Engineer: The target is a four helix bundle protein from Acidobacteriota.
Target sequence: MAREIQERGYRFGRDVMRYAVGCEPSSVIGRDLLRQLFRAATSVGANLQEAHAGVTRHDFVHKIGLARKEAFEARHWLRLRRDMCPSDEALHPLQREADELCRILTAIILSAKRNDSRPAPQ
Starting binder sequence: MSIAEELLEEFPVDTLLKIAVAFLIGFLKWGDDEEDLRRILKAIIRAGAKKGLDAEKIMEVVKRENPDIDEEDLETLYEILKEVEE

Structure prediction before any mutation:
């Protein structure tokens, strides 16, 4: 589970990166939206990798929480991007993955908070 | 200035460093298009250069956060970083 979510977080950031750098120059507002999406999406994977490096369960839950916040933010920017570019079909799989990451990370946090004296996952 | 560099221009150096490390580790673990990796790393280093970001700082964090990476992989990552730093 933890190894699979780390890979998905990395791939999500990579896929958003590929989308964003492939976009044509656009308005100032559109470019700022892409910047925010890019930062949020790449931060999901970064926080998940740091969670894996953590030494305590508390460190793990904290970093998963940060990754979740970034996933929700990336989803927000993706929704706005879709509104701005309704015919851009490349956004559909990105939106779908963002939705899934939000659900998975929420489930991980809820499980960890319920009652956990286990050591941090590897 | 590339699109990637333009997007990264206003990010704090700590954010740039975190992103660079994540892409390097992701590359080692899951493989990816090396050209894409080099392109994004080049943009990150250029965006952070005035703030002191370089290959040495990135490798410092890689080693600190990933003590189990073997020396051959570390050398590979360093070579990639030095090449894009040019």
């Amino acid at each position: 589970m933890a190894r699979e979510i780390q890979e998905r977080g990395y791939r999500f950031g990579r896929d958003v990166m590929r989308y964003a750098v492939g976009c044509e120059p656009s308005s100032v507002i559109g470019r700022d939206l892409l910047r925010q999406l890019f930062r949020a999406a790449t931060s999901v994977g970064a926080n998940l990798q740091e969670a894996h490096a953590g030494v305590t369960r508390h460190d793990f839950v904290h970093k998963i929480g940060l990754a979740r916040k970034e996933a929700f933010e990336a989803r927000h920017w993706l929704r706005l991007r879709r509104d701005m570019c309704p015919s851009d079909e490349a956004l559909h799989p990105l939106q779908r993955e963002a939705d899934e990451l939000c659900r998975i990370l929420t489930a991980i946090i809820l499980s960890a908070k319920r009652n956990d004296s286990r050591p941090a996952p590897q | 200035m590339s699109i990637a560099e333009e997007l990264l221009e206003e990010f704090p150096v700590d954010t740039l460093l975190k992103i660079a490390v994540a892409f390097l580790i992701g590359f080692l673990k899951w493989g990816d298009d090396e050209e894409d990796l080099r392109r994004i790393l080049k943009a990150i280093i250029r965006a952070g250069a005035k703030k002191g970001l370089d290959a040495e700082k990135i490798m410092e964090v890689v080693k600190r956060e990933n003590p189990d990476i073997d020396e051959e992989d570390l050398e590979t990552l360093y070579e990639i970083l030095k090449e894009v730093e040019e």
Structures and outcomes alike are computed here: each verdict on binding rests on how the interface scores in a predicted structure, not on a measurement.
The first round is Lys29Asn + Trp30Tyr, at the end of the binder's helix 2. Lys29 hydrogen-bonds to target Gln6, and Trp30 lies against target Gln6, Glu7 and Tyr10. Is this variant predicted to be worse at binding the target than the starting design, our first template?

Analyst: Yes, it is predicted to be worse, so the template stays unchanged. Tyr30 keeps all three of tryptophan's neighbors and adds a hydrogen bond to the backbone of target Glu7. Asn29 only grazes target Arg3, and binder Lys18 loses its hydrogen bond to target Asn47. Tyrosine's extra polarity may be part of the cost, but the two mutations are not separated.

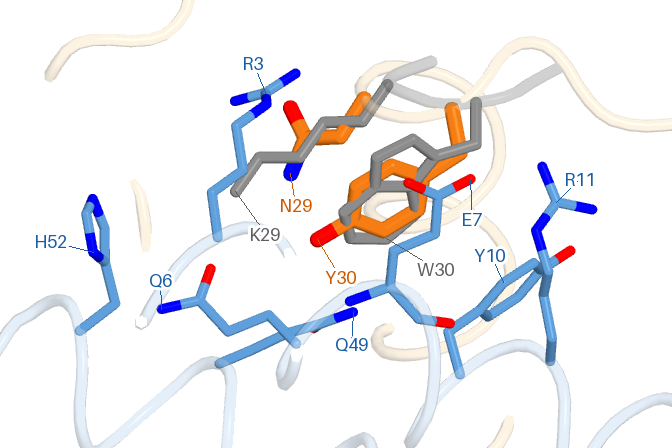
Close-up of Lys29Asn + Trp30Tyr, with the old side chains in gray, the new ones in orange and target residues including Gln6, Glu7 and Tyr10 in blue. Only one of the repeated predictions is pictured each time, with dashes for its possible hydrogen bonds; a bond that most other predictions lack is treated as absent in the text.

Engineer: Next is Glu6Asp + Asp33Glu. Glu6, on helix 1, rests against target Arg31 and forms a salt bridge with it. Asp33, in the loop after helix 2, makes only slight contact with target Arg18. Does the pair render the binder less effective in the predictions?

Analyst: No, it is predicted to be about equally effective, and the template is kept as it was. Asp6 holds the salt bridge to Arg31 but loses the packing, while Glu33 has no lasting contact with the target. Binder Asp32 also loses a salt bridge to target Arg18. Both mutations preserve negative charge, which probably explains why so little changes.

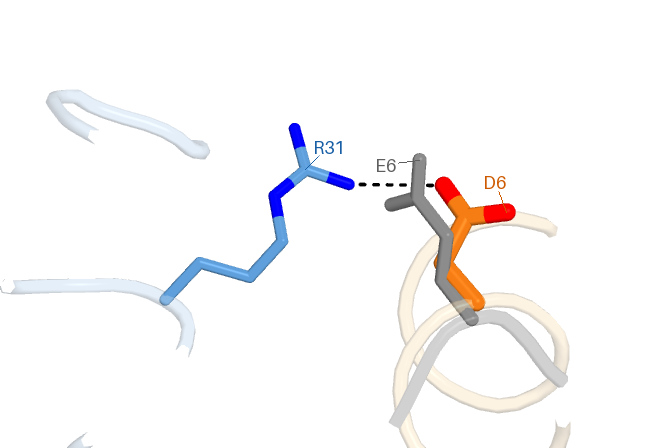
Close-up of Glu6Asp, showing target residue Arg31.

Engineer: Now Ile19Asn + Phe27Leu, both on helix 2. Ile19 sits against target Thr42, and Phe27 lightly touches target Tyr10. Would one anticipate weaker binding than the template's?

Analyst: Yes, weaker binding is anticipated from the model, and neither mutation is carried forward. Asn19 stays against Thr42 and hydrogen-bonds to it, and Leu27 touches Tyr10 as lightly as before. Elsewhere, binder Phe11 moves off target Arg35. A likely reason is that asparagine puts a polar group where a greasy side chain had been, though Phe27Leu could contribute.

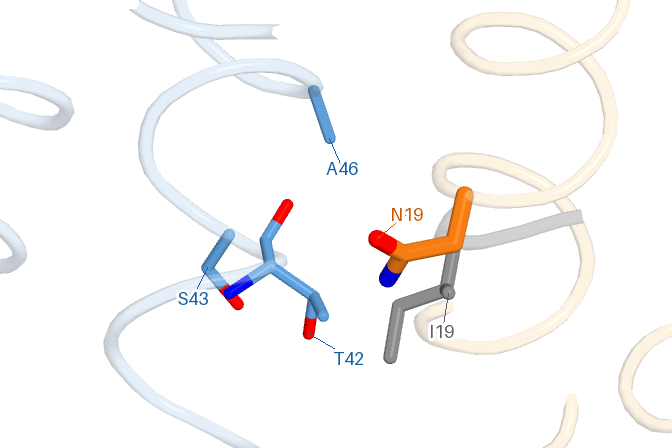
Close-up of Ile19Asn, showing target residues Thr42, Ser43 and Ala46.

Engineer: Phe23Ala + Trp30Phe stays on helix 2. Phe23 nestles among target Tyr10, Arg14, Met17 and Thr42; Trp30 still covers Gln6, Glu7 and Tyr10. Would this variant be expected to bind less well than the template?

Analyst: Yes, far less well by prediction, so the template stands. The model no longer places the binder reliably, and no new contacts can be read from it. Alanine is much too small to replace phenylalanine's contacts, which is a plausible cause, but this round alone can't clear Trp30Phe.

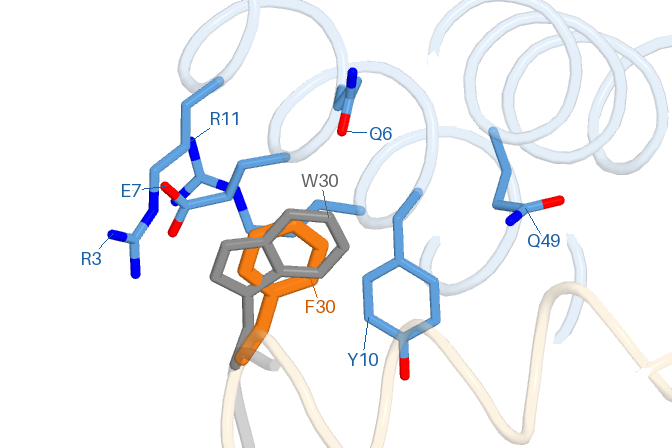
Close-up of Trp30Phe, showing target residues including Gln6, Glu7 and Tyr10.

Engineer: Ala4Phe + Lys29Ser comes next. Ala4, on helix 1, just reaches target Val21, and Lys29 hydrogen-bonds to target Gln6. Following these mutations, how is the binder predicted to compare with the template?

Analyst: It is predicted to bind better, and both mutations join the template. Phe4 now covers target Ala20, Val21 and Phe38, whereas Ser29 gives up the hydrogen bond and only brushes Arg3. The larger nonpolar surface at position 4 is the likely source of the gain, although the pair was not split.

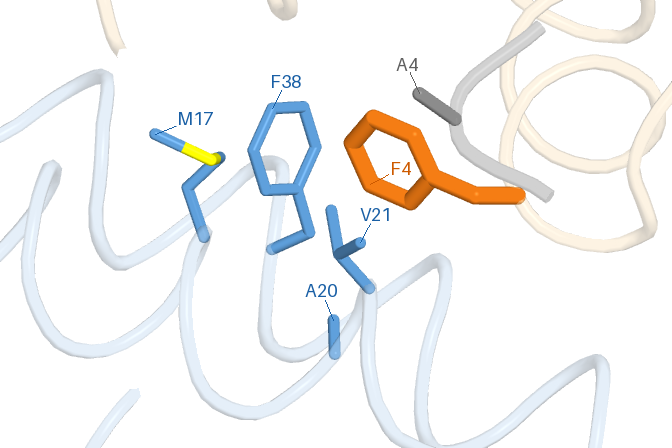
Close-up of Ala4Phe, showing target residues Met17, Ala20, Val21 and Phe38.

Engineer: On that new template, Leu8Lys + Phe11Tyr. Leu8, on helix 1, presses on target Phe38. Phe11, in the loop that follows, lies over target Arg35, Phe38 and Arg39. Is the variant predicted to be worse at binding?

Analyst: Yes, far worse, and the template is unchanged. The predicted complex is too uncertain to show what the new side chains touch. A charged lysine in place of leucine against Phe38 is a likely problem; the share owed to Phe11Tyr is unknown.

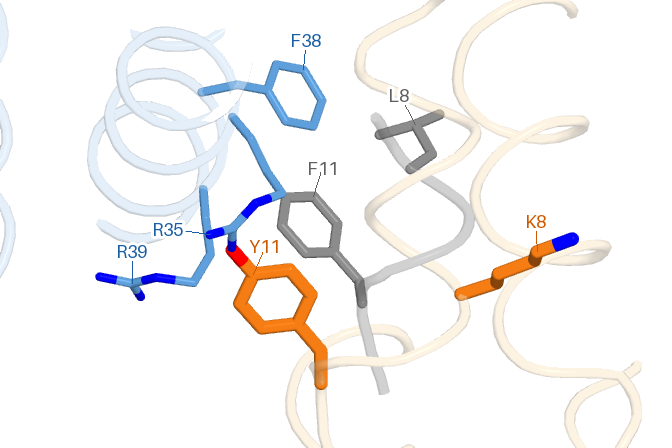
Close-up of Leu8Lys + Phe11Tyr, showing target residues Arg35, Phe38 and Arg39.

Engineer: Trp30Phe returns, this time with Ile40Met. Trp30 covers target Gln6, Glu7 and Tyr10; Ile40, on helix 3, touches target Met17 and Phe38. Does the pair render the binder less effective in the predictions?

Analyst: No, it is predicted to be about equally effective, and the template is retained. Phe30 keeps tryptophan's neighbors and adds Arg3, while Met40 holds both of isoleucine's contacts. Each swap trades one nonpolar side chain for another, which fits the flat result.

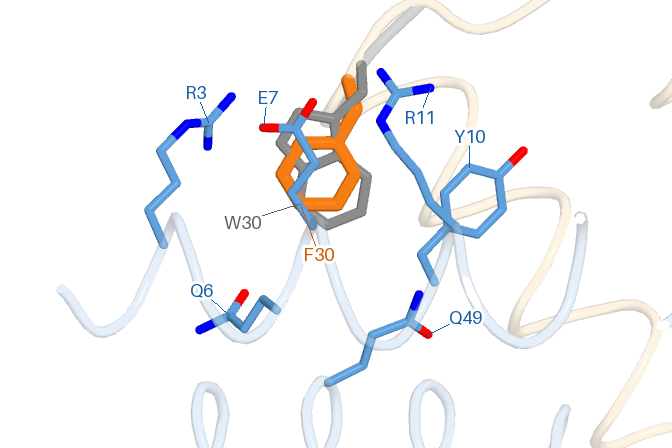
Close-up of Trp30Phe, showing target residues including Arg3, Gln6, Glu7 and Tyr10.

Engineer: Ile25Ser + Trp30His changes two helix 2 residues. Ile25 sits on target Gln49, and Trp30 has the contacts just described. Would one anticipate weaker binding than the template's?

Analyst: Yes, much weaker binding is anticipated computationally, so neither mutation is kept. The model gives no dependable placement for Ser25 or His30. Both are smaller and more polar than what they replace, a probable handicap on a surface covered by nonpolar side chains. Which one matters more can't be said.

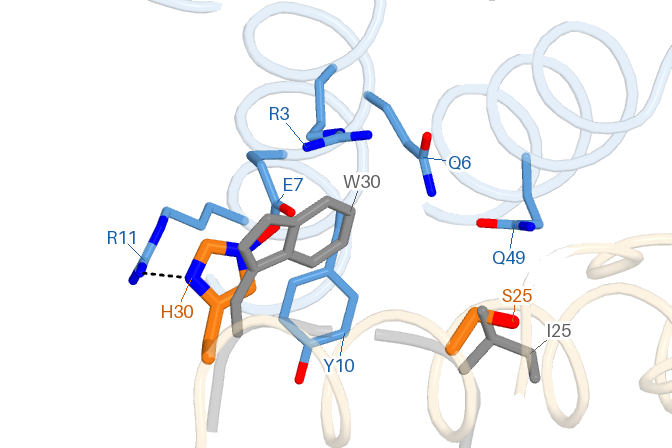
Close-up of Ile25Ser + Trp30His, showing target residues including Gln6, Glu7, Tyr10 and Gln49.

Engineer: Phe23Met + Asp36Glu is next. Phe23 contacts target Tyr10, Arg14, Met17 and Thr42. Asp36, on helix 3, touches Met17 and forms a salt bridge with target Arg18. Would the variant be expected to bind less well than the template?

Analyst: Yes, far less well by prediction, and the template stays. Met23 keeps only Met17, while Glu36 preserves the salt bridge to Arg18. The lost contacts point to position 23, where methionine lacks phenylalanine's aromatic ring, but the two changes came together.

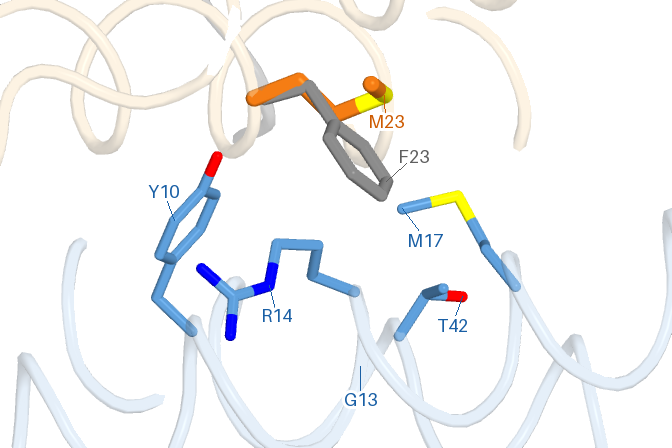
Close-up of Phe23Met, showing target residues Tyr10, Gly13, Arg14, Met17 and Thr42.

Engineer: Now Glu10Arg + Phe23Tyr. Glu10, on helix 1, packs against target Arg35 and pairs with its charge; Phe23 occupies the same pocket as before. Following these mutations, how is the binder predicted to compare with the template?

Analyst: It is predicted to bind far worse, so the template is untouched. No trustworthy interface remains to inspect. Arg10 would set positive charge near positive Arg35, and Tyr23 adds a polar hydroxyl to a nonpolar ring. Either could plausibly hurt, and this round can't separate them.

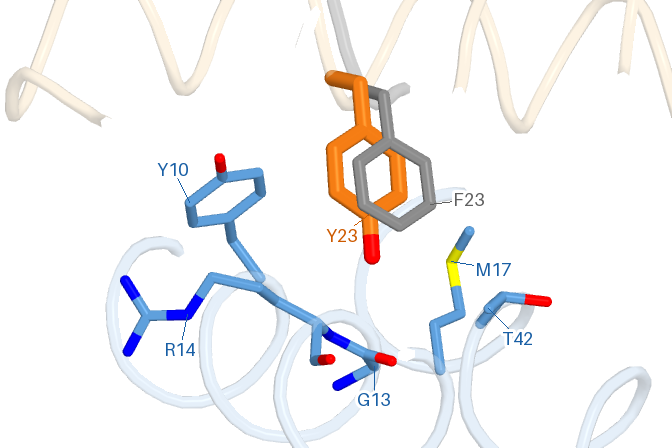
Close-up of Phe23Tyr, showing target residues Tyr10, Gly13, Arg14, Met17 and Thr42.

Engineer: Leu7Met + Asn66His follows. Leu7, on helix 1, lies against target Arg31 and Arg35. Asn66, in a loop, has no steady contact with the target. Is this variant predicted to be worse at binding than the template?

Analyst: No, it is predicted to be better, and both mutations are carried forward. Met7 now reaches target Leu34, Arg35 and Phe38, while His66 still lacks steady contact. Methionine's long nonpolar side chain probably suits this patch. The contacts offer no role for His66, but the round does not rule one out.

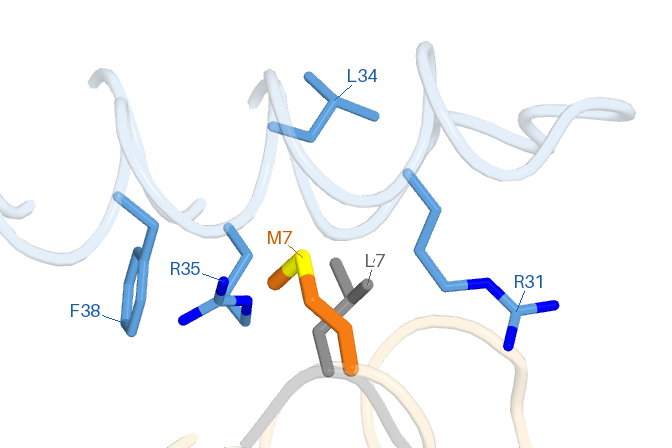
Close-up of Leu7Met, showing target residues Arg31, Leu34, Arg35 and Phe38.

Engineer: With Met7 and His66 in place, Phe4Tyr + Glu10Gln is tried. Phe4 covers target Ala20, Val21 and Phe38. Glu10 has its salt bridge to target Arg35 but also sits near the like charge of target Asp32. Does the pair render the binder less effective in the predictions?

Analyst: Yes, far less effective by prediction, so Phe4 and Glu10 stay. Tyr4 keeps only Val21. Gln10 remains beside Arg35 with a hydrogen bond in place of the salt bridge. Added polarity at position 4 and lost charge at position 10 are both plausible costs, not separable here.

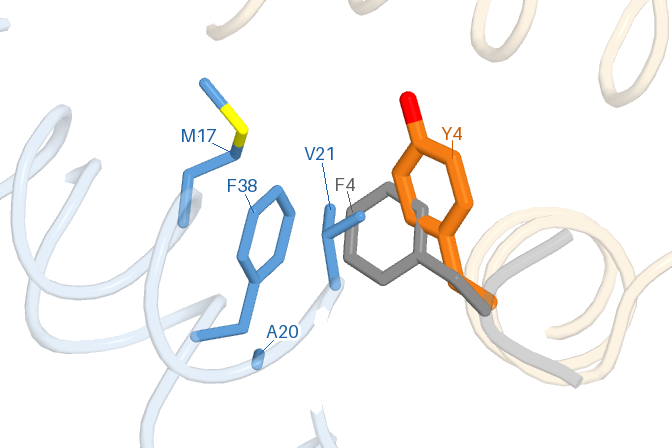
Close-up of Phe4Tyr, showing target residues Met17, Ala20, Val21 and Phe38.

Engineer: Phe11Tyr + Phe23Leu revisits two positions. Phe11 lies over target Arg35, Phe38 and Arg39; Phe23 touches Tyr10, Arg14, Met17 and Thr42. Would one anticipate weaker binding than the template's?

Analyst: Yes, much weaker binding is anticipated from the model, and the template is kept. Tyr11 retains every neighbor and hydrogen-bonds to the backbone of Arg35, but Leu23 is left with Met17 alone. The loss of an aromatic ring at position 23 is therefore the likelier cause, without clearing Phe11Tyr.

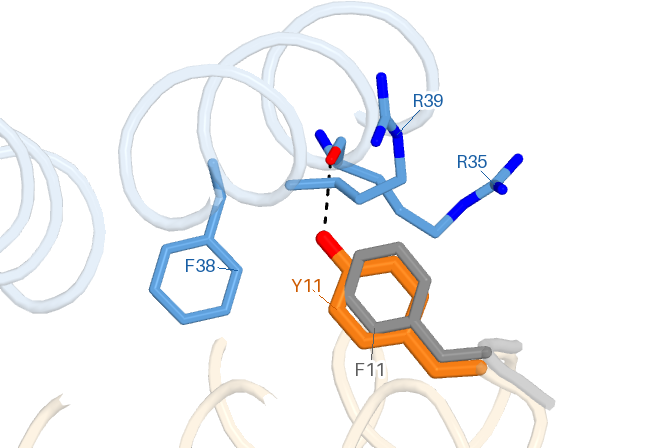
Close-up of Phe11Tyr, showing target residues Arg35, Phe38 and Arg39.

Engineer: Next, Met7Asn + Lys18Met. Met7 touches target Leu34, Arg35 and Phe38; Lys18, on helix 2, rests on target Ala46. Would the variant be expected to bind less well than the template?

Analyst: Yes, far less well by prediction, so neither mutation enters the template. The modelled interface is too uncertain to describe. Asparagine is shorter and more polar than methionine, a likely drawback beside Leu34 and Phe38, but the loss of lysine's positive charge may also count.

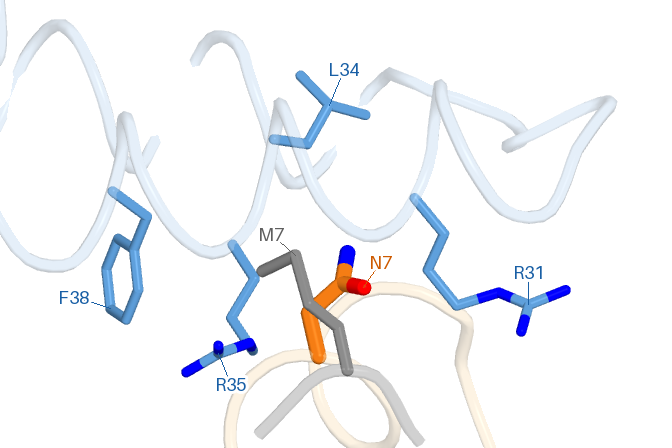
Close-up of Met7Asn, showing target residues Arg31, Leu34, Arg35 and Phe38.

Engineer: Asp36Glu comes back, now with Ala43Ile. Asp36 touches target Met17 and pairs with Arg18; Ala43, also on helix 3, has no steady target contact. Following these mutations, how is the binder predicted to compare with the template?

Analyst: It is predicted to bind better, and both mutations are adopted. Glu36 keeps Met17 and the salt bridge, and also packs along Arg18. Its longer side chain with the same charge may help. Ile43 still has no steady target contact, so the contacts don't show what it contributes.

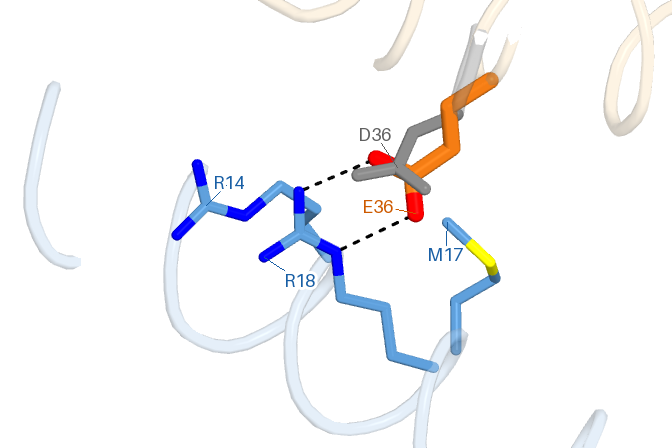
Close-up of Asp36Glu, showing target residues Arg14, Met17 and Arg18.

Engineer: On the updated template, Phe23Leu + Trp30Phe. Phe23 and Trp30 keep their familiar contacts, meeting around target Tyr10. Is the variant predicted to be worse at binding?

Analyst: Yes, far worse, and the template holds. Leu23 again keeps only Met17, while Phe30 retains tryptophan's neighbors and adds Arg3. Since Trp30Phe was nearly neutral beside Ile40Met, the missing ring at position 23 is the more likely culprit.

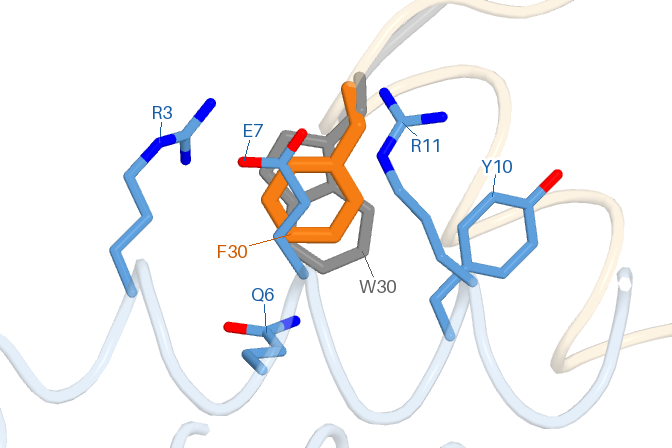
Close-up of Trp30Phe, showing target residues Arg3, Gln6, Glu7, Tyr10 and Arg11.

Engineer: Lys18Glu + Ile19Met is next. Lys18 now makes slight contact with target Ala46, and Ile19 sits against target Phe38 and Thr42. Does the pair render the binder less effective in the predictions?

Analyst: Yes, far less effective by prediction, so the template is unchanged. Glu18 packs on Ala46, and Met19 keeps isoleucine's contacts while adding target Arg39. More contact does not help here. One possible reason is charge: Lys18 paired with target Glu50 in the starting model, and glutamate would be repelled by it.

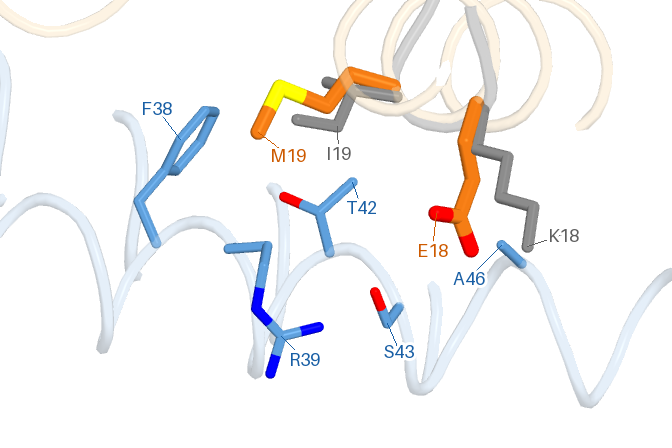
Close-up of Lys18Glu + Ile19Met, showing target residues including Phe38, Arg39, Thr42 and Ala46.

Engineer: Then Phe23Leu + Ile25Val. Phe23 contacts target Tyr10, Arg14, Met17 and Thr42; Ile25 rests on Gln49. Would one anticipate weaker binding than the template's?

Analyst: Yes, much weaker binding is anticipated in the predictions, and neither mutation is kept. Val25 still touches Gln49, but Leu23 is once more reduced to Met17. Binder Asp32 gains a salt bridge to target Arg18, without rescuing the result. Loss of the aromatic ring again seems the likelier cause.

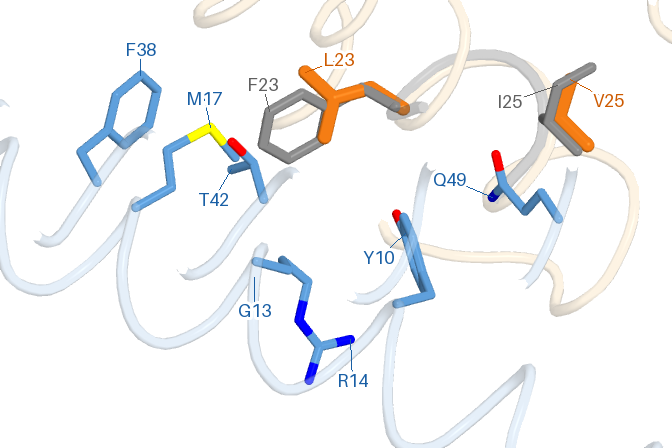
Close-up of Phe23Leu + Ile25Val, showing target residues including Tyr10, Arg14, Met17, Thr42 and Gln49.

Engineer: Trp30Phe + Glu79Arg pairs the familiar Trp30 change with one on helix 5, where Glu79 has no steady target contact. Would the variant be expected to bind less well than the template?

Analyst: No, about as well by prediction, so the template stays. Phe30 covers Arg3, Gln6, Glu7 and Tyr10, and Arg79 remains without steady contact. One nonpolar ring replacing another, plus a change away from the interface, fits the small effect.

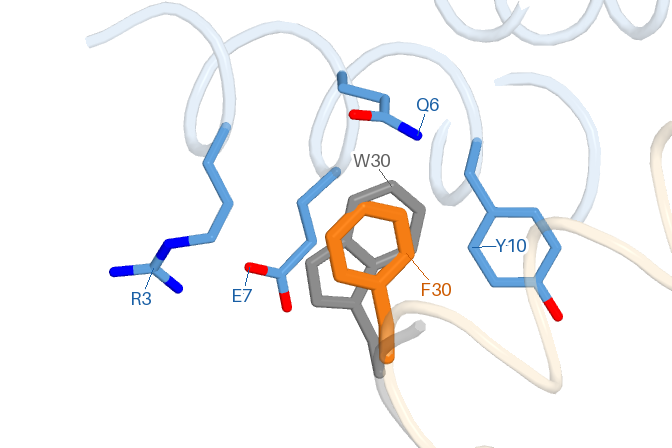
Close-up of Trp30Phe, showing target residues Arg3, Gln6, Glu7 and Tyr10.

Engineer: Which design stands as the overall best?

Analyst: The template adopted with Asp36Glu + Ala43Ile. It also carries Ala4Phe, Lys29Ser, Leu7Met and Asn66His, and is predicted to bind far better than the starting design.
Best design sequence: MSIFEEMLEEFPVDTLLKIAVAFLIGFLSWGDDEEELRRILKIIIRAGAKKGLDAEKIMEVVKREHPDIDEEDLETLYEILKEVEE

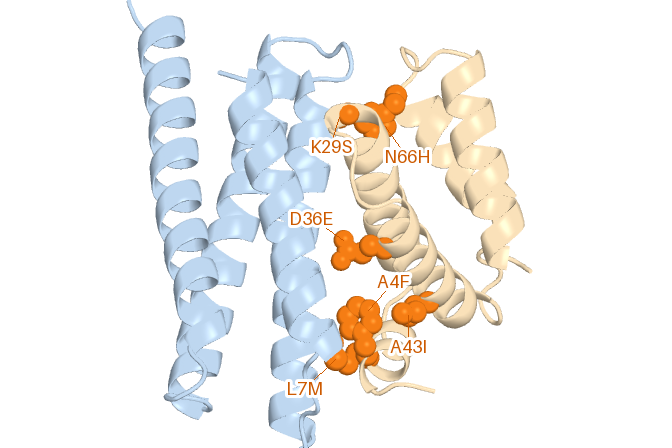
The whole complex, with the target in pale blue, the binder in pale orange and the side chains that differ from the start as orange spheres.

Engineer: What does this target want from a binder?

Analyst: Above all, the predictions favor phenylalanine at position 23, among target Tyr10, Arg14, Met17 and Thr42. Alanine, methionine, tyrosine and leucine there all come with large predicted losses. Each had a partner mutation, but the pattern persists across different partners.

On helix 1, they favor large nonpolar side chains facing target Val21, Leu34 and Phe38: phenylalanine at 4 and methionine at 7. Polar replacements there accompany large losses, as does lysine at 8. Phe11 is best left alone, since tyrosine appears only in poor pairs, though its own effect is unresolved.

At position 30, a nonpolar aromatic is favored. Phenylalanine roughly matches tryptophan in two rounds, while tyrosine and histidine appear in weaker variants. Ile19 and Ile25 are also sensible to keep, with less certainty about each.

Charge should complement the target. The predictions favor acids at 6, 10 and 36, facing target Arg31, Arg35 and Arg18, and lysine at 18, near Glu50. Avoid reversing those charges, burying polar groups against the nonpolar patch, or trusting a new hydrogen bond to repay lost nonpolar fit. Asn66His and Ala43Ile arrived in improved pairs, but their own value remains open.